# Designing a minibinder against a bivalve nuclear receptor domain

The target was an NR LBD (nuclear receptor ligand-binding domain) containing protein from Pteriomorphia, and the sequence used may represent just one domain of it.

Target sequence: MRISRNRCQYCRMKKCLDTGMSHEAVRLGRCPKKDKPSRFNLFKISSNENHDRIDIDKQIKTEELILKIHDSFMAANKEFHALTCRYQQSKVLEVKCENDTKILCSRYLPAIVHFTTIFARDLTPFKKIDVHSQRNLVKQSLLEIAVIHSLYWNDETTFGKILDRFGYIVDILNCEQYGIFGQFLLDMFYSVQKLKKLELTDVELSVMAAMVLFSPDRPGLDIYKNTFLLEQMEDILCLALKSQFAQNHDNCEQLFTKIVEVLINLRTISGVYLEIILNSQIDIVDVS

The site was a mostly helical surface with adjoining loops, mixing nonpolar side chains with arginines and lysines. The binder was a helical protein of 63 residues.

Starting binder: DLDEFEKKLLKLIEKGIEIVEKSGGKNAPVVHFKVFKKILKLIDDDDSYEDAIEELEEEIKKE

Here is the predicted structure of the unmutated complex.
């Protein structure tokens, strides 16, 4: 469909992996000892001083971006939580039919749109994107953000508990029988389980949410307006995530490879269900 | 501009909740579904907001 010539997510994520290797290969060619990060001694001789200063400035800018993203994620989570309180009911219903899953998703997905909008509007690079593209990015990232966001709310031992906040208890492992929204909830659950095994921090989740939001290959984007900015942001966010993995995890290269696989799978699942949800006619029987 | 979209989004949600509360919960499934569809349309067409609000306010009057 719209495959913009080497701009599919797989190709871009592979480039993100290879970019780290390419830069390292260039450094190895100039500096044959592999080492070592010997610690950038701020007192290195001037012949390498400009290179060291550029790396330090880039690291500082990346760390500032990570903090801003995390702050926006946390602020958006507060607003999401406040919204769930508006659906508070004295009786939580059990999902028993397809209509129940349609209603549940009709409450849940707008709340995710609300979260994503607040998250995105505080990010300065997002403000530089034209308004129509901004709304399209929020729309197209909806289901991927829903999966990532659910990990933040998944501090109980049972998965799926975030849905209780919208008035329905669902038996996630058996909800496939309840139509296309039930199938979506089950696939979402499996995606959440894959990510949960990786034990990501809240900061890492927030950076992943930004990576998903700033995707340059979404349907409906004007390829001439925003592609450069979105590709720059994806590159910066990839480095930010790698930096967090290096700080927080012992196996950061293996973890990053696993994250790329999960993100590609998540985009595929999102593509299938988002088209159905956005373009489907939702029939709900009036009940008394 | 995204601020304006967010305000419209939240207003649609609040109107839906108001209708459900005034009806004692009777029409909750239909109302939440209508709000969801209006939000989906608002994402693609900002001009749909005024019609959407008017329809929801008419439903409040019927209660």
């Amino acid at each position: 469909m719209r495959i913009s010539r080497n701009r599919c997510q797989y190709c871009r994520m592979k480039k993100c992996l290879d970019t780290g290797m390419s830069h390292e290969a260039v450094r190895l060619g100039r500096c044959p000892k592999k080492d070592k990060p010997s610690r950038f001694n701020l007192f290195k001789i001037s012949s390498n001083e400009n290179h060291d200063r550029i790396d330090i400035d880039k690291q500082i800018k990346t760390e500032e971006l990570i903090l801003k993203i995390h702050d926006s994620f946390m602020a958006a989570n507060k607003e999401f939580h406040a919204l769930t309180c508006r659906y508070q009911q004295s009786k939580v219903l059990e999902v028993k039919c397809e209509n129940d899953t349609k209603i549940l998703c009709s409450r849940y997905l707008p709340a995710i749109v609300h979260f994503t909008t607040i998250f995105a509007r505080d990010l300065t690079p997002f403000k530089k994107i034209d308004v129509h593209s901004q709304r399209n990015l929020v729309k197209q990232s909806l289901l991927e953000i829903a999966v990532i966001h659910s990990l933040y709310w998944n501090d109980e031992t049972t998965f799926g508990k975030i849905l209780d906040r919208f008035g329905y208890i669902v038996d996630i492992l058996n909800c496939e029988q309840y139509g296309i929204f039930g199938q979506f909830l089950l696939d979402m659950f499996y995606s959440v389980q894959k990510l949960k095994k990786l034990e990501l921090t809240d900061v890492e989740l927030s950076v992943m949410a930004a990576m998903v939001l700033f995707s340059p290959d979404r349907p409906g984007l004007d390829i001439y307006k925003n592609t450069f900015l979105l590709e720059q942001m994806e590159d910066i966010l990839c480095l930010a995530l790698k930096s967090q993995f290096a700080q927080n995890h012992d196996n950061c290269e293996q973890l990053f490879t696993k994250i790329v696989e999960v993100l590609i799978n998540l985009r595929t699942i999102s593509g299938v269900y988002l088209e159905i949800i956005l373009n489907s006619q939702i029939d709900i029987v009036d009940v008394s | 501009d995204l601020d304006e979209f967010e305000k419209k989004l939240l207003k649609l949600i609040e109107k839906g909740i108001e209708i459900v509360e005034k009806s004692g919960g009777k029409n909750a499934p239909v109302v939440h579904f209508k709000v969801f569809k209006k939000i989906l349309k608002l994402i693609d067409d900002d001009d749909s907001y005024e019609d959407a609000i008017e329809e929801l306010e008419e439903e409040i009057k019927k209660e």

Initially, binder helix 1 ran from target F126 and R121, past H114, to R86 and Y87. Helix 2 returned from target I103 and R107, past P110 and I277, to K139. All structures and outcomes here were computed rather than measured, and may not reflect real binding.

Each round made one or more substitutions in the template, meaning the best binder so far.

## Round 1: position 14

Changing E to D at position 14 ranked lower than the starting design, which remained the template. Both acids formed a salt bridge from helix 1 to target R86, so the contacts did not explain the drop. Aspartate is shorter and less suited to helices, either of which may have mattered.

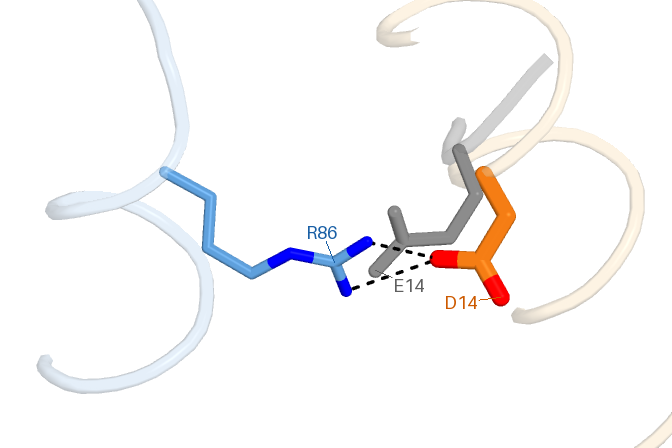
E to D at binder position 14 beside target R86, with the old side chain gray, the new one orange and target residues blue. Each close-up shows one of several predicted models, with close polar atoms joined by dashes; the description keeps to bonds found in a majority of the models.

## Round 2: position 17

The substitution of I to R at position 17 was predicted to be tolerated, ranking about level, and was not kept. Isoleucine had rested against target R86 and Y87, whereas arginine met only R86, bringing like charges together. Binder E14 lost its salt bridge to that residue. New contacts may have compensated: binder K37 paired with target D283, and binder I43 reached target V113.

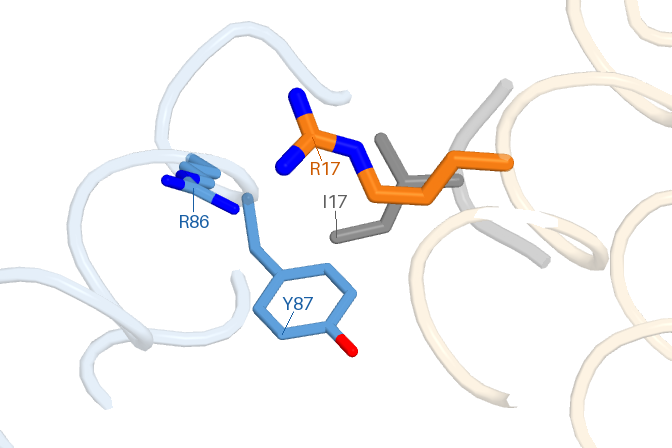
I to R at binder position 17, with target R86 and Y87.

## Round 3: positions 2 and 36

Together, L to A at position 2 and F to Y at position 36 ranked far lower and were discarded. In the template, the leucine lay against target T117, A120, R121 and F126, and the phenylalanine against target S106, L109, P110 and I277. The variant could not be placed reliably on the target. Alanine would offer much less nonpolar surface, but this round could not separate the two effects.

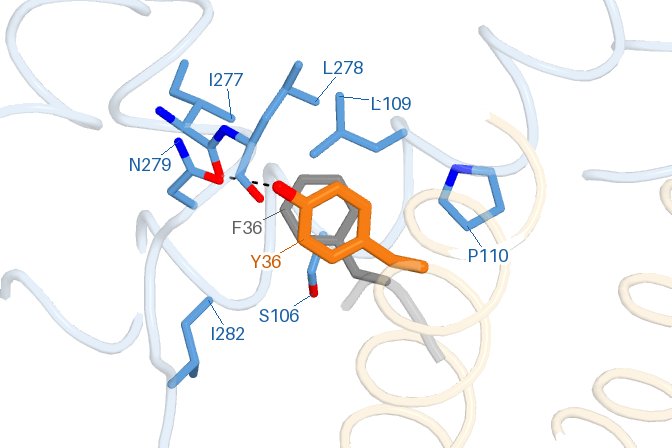
F to Y at binder position 36, with target residues including S106, L109, P110 and I277.

## Round 4: position 43

Going from I to W at position 43 was predicted to be damaging, so the template stood. Tryptophan kept this helix 2 position in contact with target R135 and K139 and extended to V113 and L142. Touching more of the target did not help, perhaps because the bulky ring fitted awkwardly.

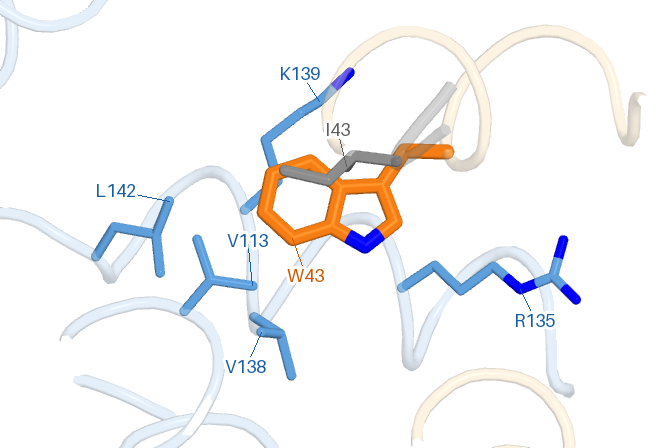
I to W at binder position 43, among target V113, R135, V138, K139 and L142.

## Round 5: positions 6 and 13

A design with E to K at position 6 and I to P at position 13 ranked far lower and was dropped. The glutamate had formed a salt bridge with target R121 and a hydrogen bond to H114, while the isoleucine touched target L83. No dependable arrangement emerged for the variant. Lysine could repel the arginine and proline could disrupt helix 1, though neither was tested alone.

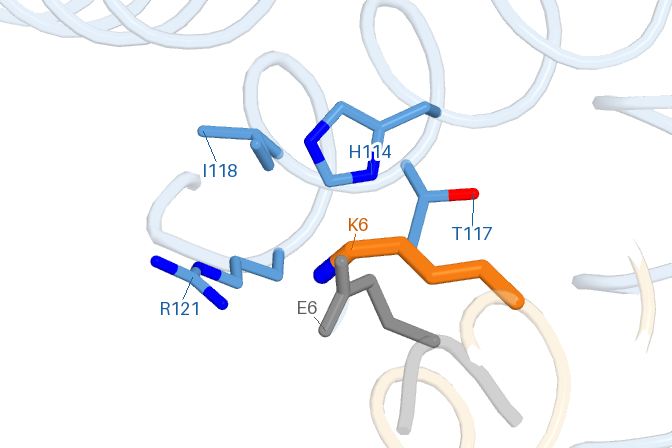
E to K at binder position 6, with target H114, T117, I118 and R121.

## Round 6: position 32

The change of H to E at position 32 was predicted to be advantageous and gave the new template. On helix 2, histidine had leaned against target Y87 and R107. Glutamate lay against target I103 and R107 and formed a salt bridge with the latter, while binder I43 gained contact with target V113. Giving the arginine an oppositely charged partner was the likeliest source of the gain.

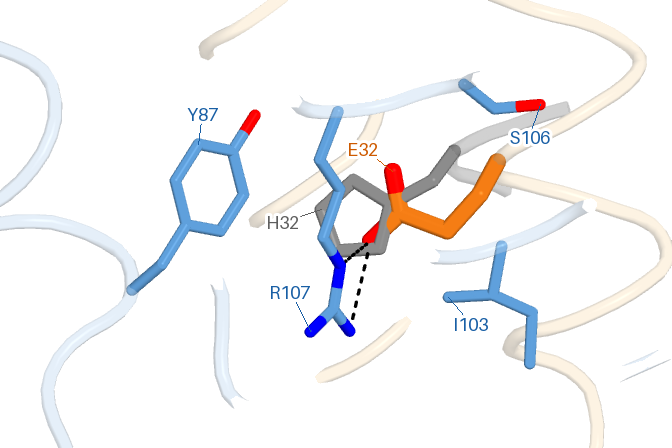
H to E at binder position 32, with target Y87, I103, S106 and R107.

## Round 7: position 14

Reversing a charge, E to K at position 14, ranked lower and was not adopted. In this template the glutamate only grazed target R86, as did the lysine, and binder F5's neighbor on helix 1, L2, picked up target A120. The contacts explained little, although a positive charge near arginine may be unfavorable even without close contact.

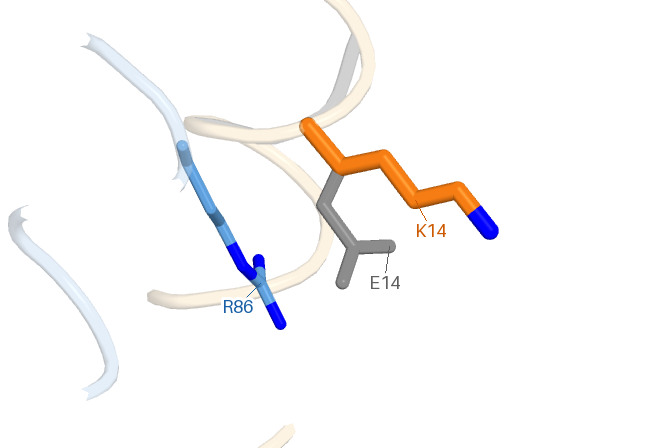
E to K at binder position 14, near target R86.

## Round 8: positions 9 and 36

Combining L to F at position 9 with F to E at position 36 was predicted to be severely damaging, and neither was kept. The leucine had contacted target V113 and H114, and the ring at position 36 had covered target S106, L109, P110 and I277. The variant's placement was uncertain. Burying a charge in that largely nonpolar patch could be costly, but crowding at position 9 could also have contributed.

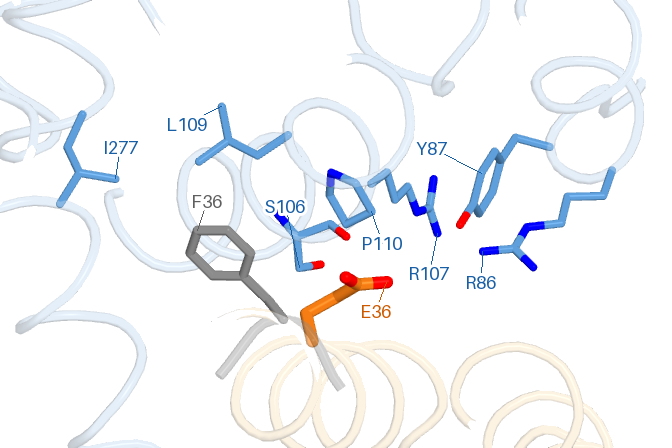
F to E at binder position 36, with target residues including S106, R107, L109, P110 and I277.

## Round 9: positions 17 and 29

The pair I to F at position 17 and P to D at position 29 was predicted to be tolerated, leaving the rank about the same and the template unchanged. Phenylalanine met target R86 and Y87 as isoleucine had, and aspartate took over proline's contact with target I103. Binder L2 also reached target A120. Both substitutions may have been neutral, or their effects may have canceled.

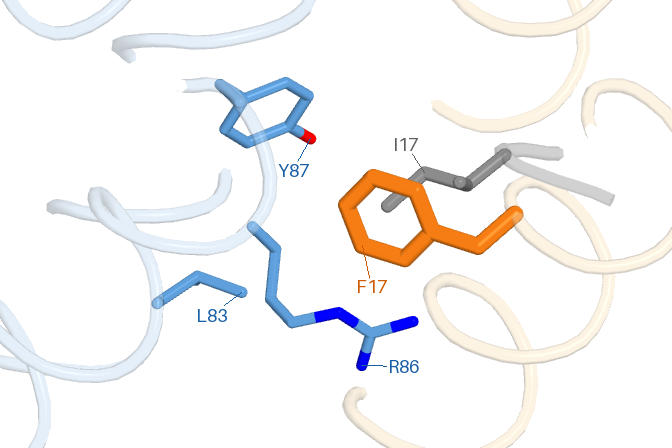
I to F at binder position 17, with target L83, R86 and Y87.

## Round 10: position 2

With L to K at position 2, the design ranked far lower and was set aside. Leucine had nestled against target T117, R121 and F126, but lysine merely brushed target Q134. Along helix 1, binder F5 lost target V113 and binder E6 lost target H114 and T117, although binder K37 gained a hydrogen bond to the backbone of target L278. Replacing a nonpolar anchor with a positive charge near arginine probably unsettled this end of the helix.

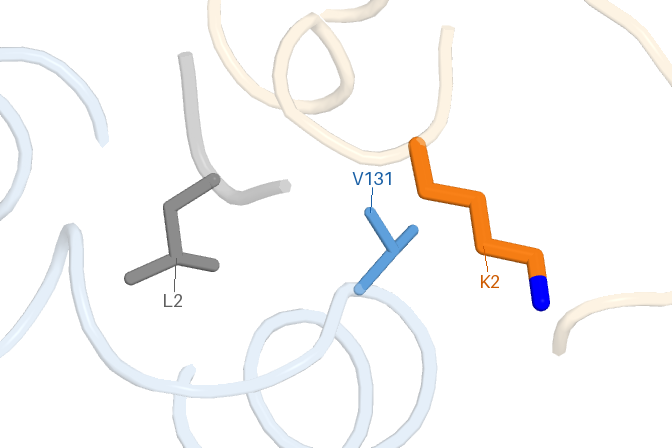
L to K at binder position 2 near target V131, with the old binder overlaid on the new pose.

## Round 11: positions 2 and 36

Introducing L to F at position 2 and F to Y at position 36 ranked higher, and both entered the template. Binder F2 retained leucine's contacts with target T117, R121 and F126 and added Q134 and V138. Binder Y36 stayed against target S106, L109 and P110 and hydrogen bonded to the backbone of I277.

Elsewhere, the salt bridge to target R121 passed from binder D3 to E6, and binder I13 reached target P110. Binder F5 lost target V113, and binder E6 lost its hydrogen bond to target H114. Fuller packing at position 2, the tyrosine's hydrogen bond or both could explain the gain. Since tyrosine was accommodated here, alanine became the likelier cause of the fall in round 3.

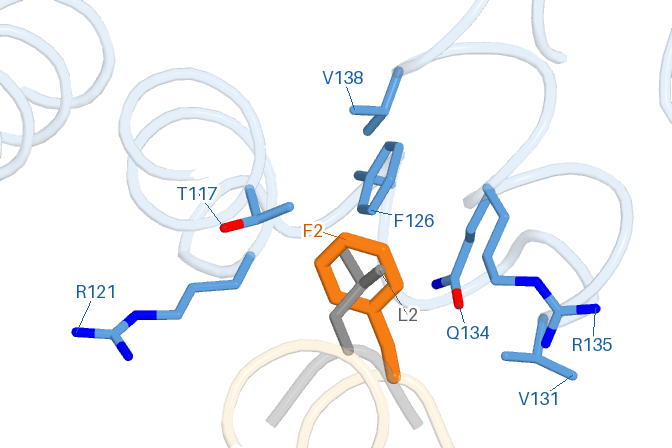
L to F at binder position 2, with target residues including T117, R121, F126, Q134 and V138.

## Round 12: position 2

Adding a hydroxyl, F to Y at position 2, was predicted to be strongly damaging, so phenylalanine stayed. Tyrosine kept target T117, R121, F126 and Q134 and hydrogen bonded to the T117 backbone, but lost V138. Binder E6 also came against target T117. The new bond apparently did not repay the cost of fitting a polar group into this space.

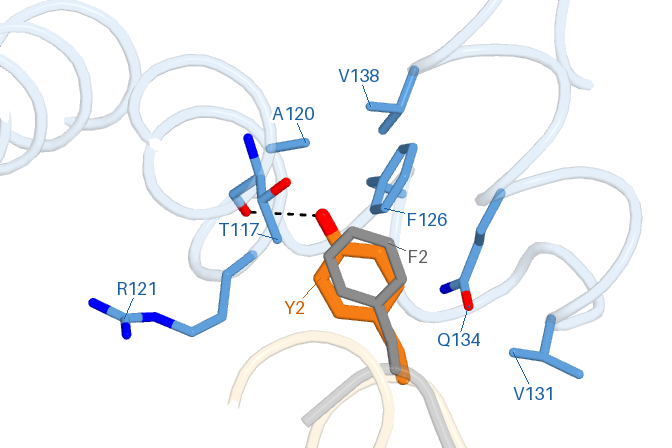
F to Y at binder position 2, with target residues including T117, F126, Q134 and V138.

## Round 13: position 2

Removing the side chain, F to G at position 2, ranked far below the template, which was retained. Glycine made no lasting contact where the ring had been. Binder I43 also lost its backbone hydrogen bond to target R135, while binder E6 gained target T117. Lost nonpolar packing was the probable cause, perhaps compounded by glycine's flexibility.

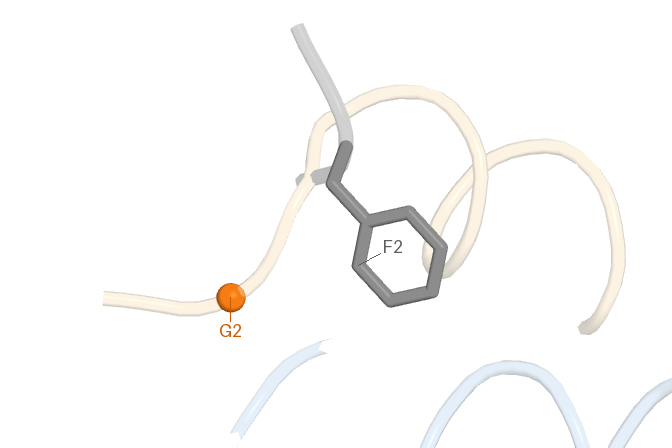
F to G at binder position 2, with the old binder overlaid on the new pose and no target residue near enough to draw.

## Round 14: positions 1 and 37

The substitutions D to S at position 1 and K to R at position 37 ranked lower and were not carried forward. At the binder's tip, either residue only skimmed target V131. On helix 2, arginine preserved lysine's contact with target S280 and the hydrogen bond to its backbone, but lacked the salt bridge to target D283. That loss was a plausible cause, though the serine could not be excluded.

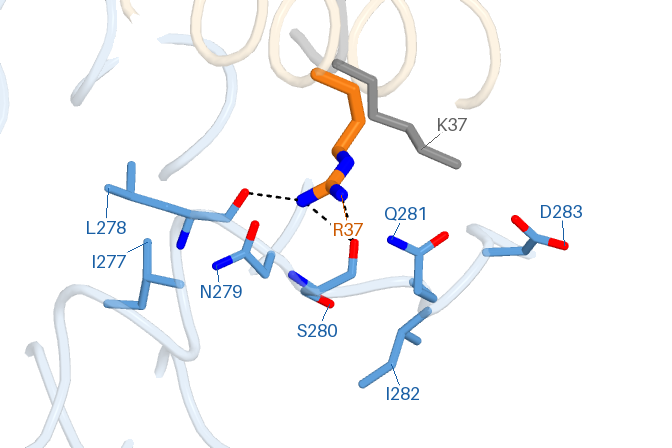
K to R at binder position 37, beside target residues I277 through D283.

## Round 15: positions 5 and 26

Changing F to Q at position 5 along with K to T at position 26 was predicted to be highly damaging, and the template held. The phenylalanine had rested on target T117 and R135, whereas the lysine sat in a loop with no consistent target partner. The variant had no trustworthy bound position. Suspicion fell mainly on losing the ring, but that change was not isolated.

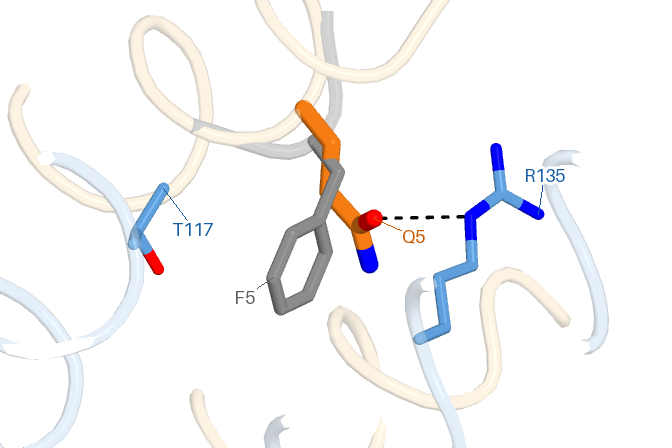
F to Q at binder position 5, with target T117 and R135.

## Round 16: position 6

A switch of E to F at position 6 ranked far lower and was rejected. The ring spread across target H114, T117, I118 and R121 but gave up glutamate's salt bridge to R121. Binder L9 also lost target H114, and binder I13 lost target P110. The missing charge pair and disturbed packing along helix 1 seemed to outweigh the added surface.

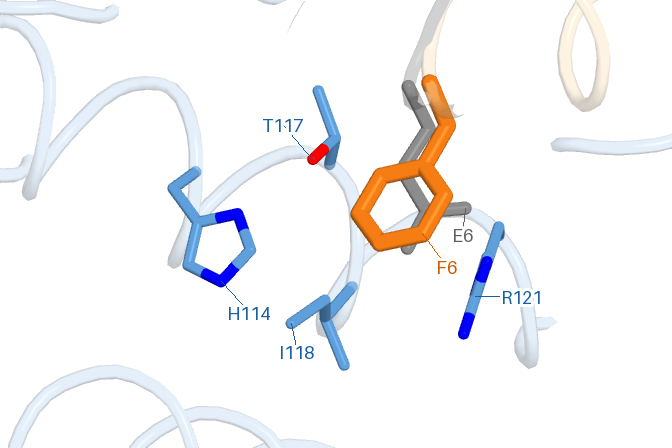
E to F at binder position 6, with target H114, T117, I118 and R121.

## Round 17: position 29

The substitution of P to N at position 29 was predicted to be very damaging, and proline was kept. Asparagine maintained contact with target I103 and added a hydrogen bond to target R107, while binder E6 gained target T117. These contacts did not account for the decline. Nor was loss of proline's rigidity a sufficient explanation, since aspartate had been tolerated in round 9, albeit with a second substitution and an earlier template.

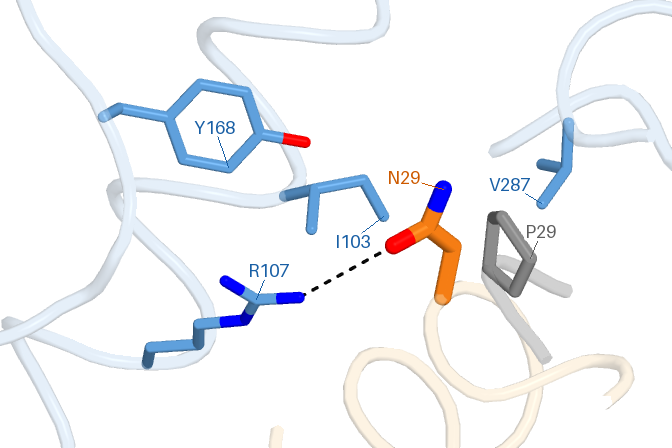
P to N at binder position 29, with target I103, R107, Y168 and V287.

## The resulting design

The best design came from round 11 and ranked far higher than the start, with a confidently predicted interface. It carried L to F at position 2, H to E at position 32 and F to Y at position 36.

Final binder: DFDEFEKKLLKLIEKGIEIVEKSGGKNAPVVEFKVYKKILKLIDDDDSYEDAIEELEEEIKKE

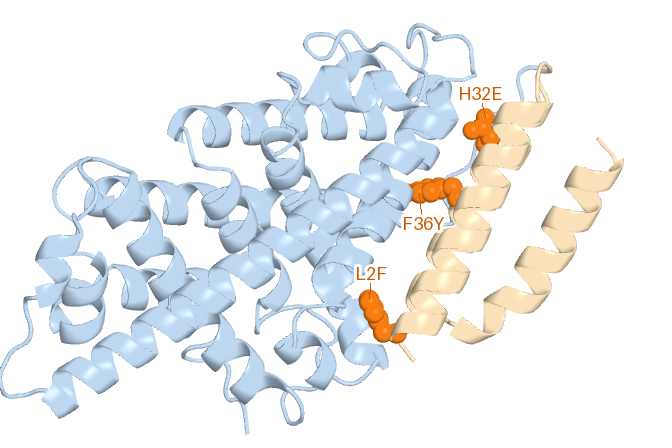
The final complex, with the target pale blue, the binder pale orange and side chains that differ from the start as orange spheres.

## What the predictions favored for this target

On helix 1, the predictions favored a substantial nonpolar side chain at binder position 2, against target T117, R121 and F126. The best design used phenylalanine, which also reached target V138, whereas lysine, glycine and even tyrosine ranked far lower. Binder F5, L9, L10, I13 and I17 continued the nonpolar face. On helix 2, the better designs had an aromatic ring at position 36 over target L109 and P110, supported by binder F33, I39, L40 and I43. Several of these positions were changed only in pairs or never, so their separate contributions remained uncertain.

Around that core, the predictions favored complementary charges. The clearest case was binder E32 with target R107, joined by binder E6 with target R121 and binder E14 with target R86. Binder K37 paired with target D283 and binder D44 with target K139, although neither was tested alone.

The results argued against removing or reversing these charges, shortening the glutamate at position 14, or using tryptophan at 43 or asparagine at 29. Paired substitutions also cast doubt on glutamine at 5, proline at 13 and glutamate at 36. Extra contacts alone were a poor guide: several variants gained packing or a hydrogen bond and still ranked lower.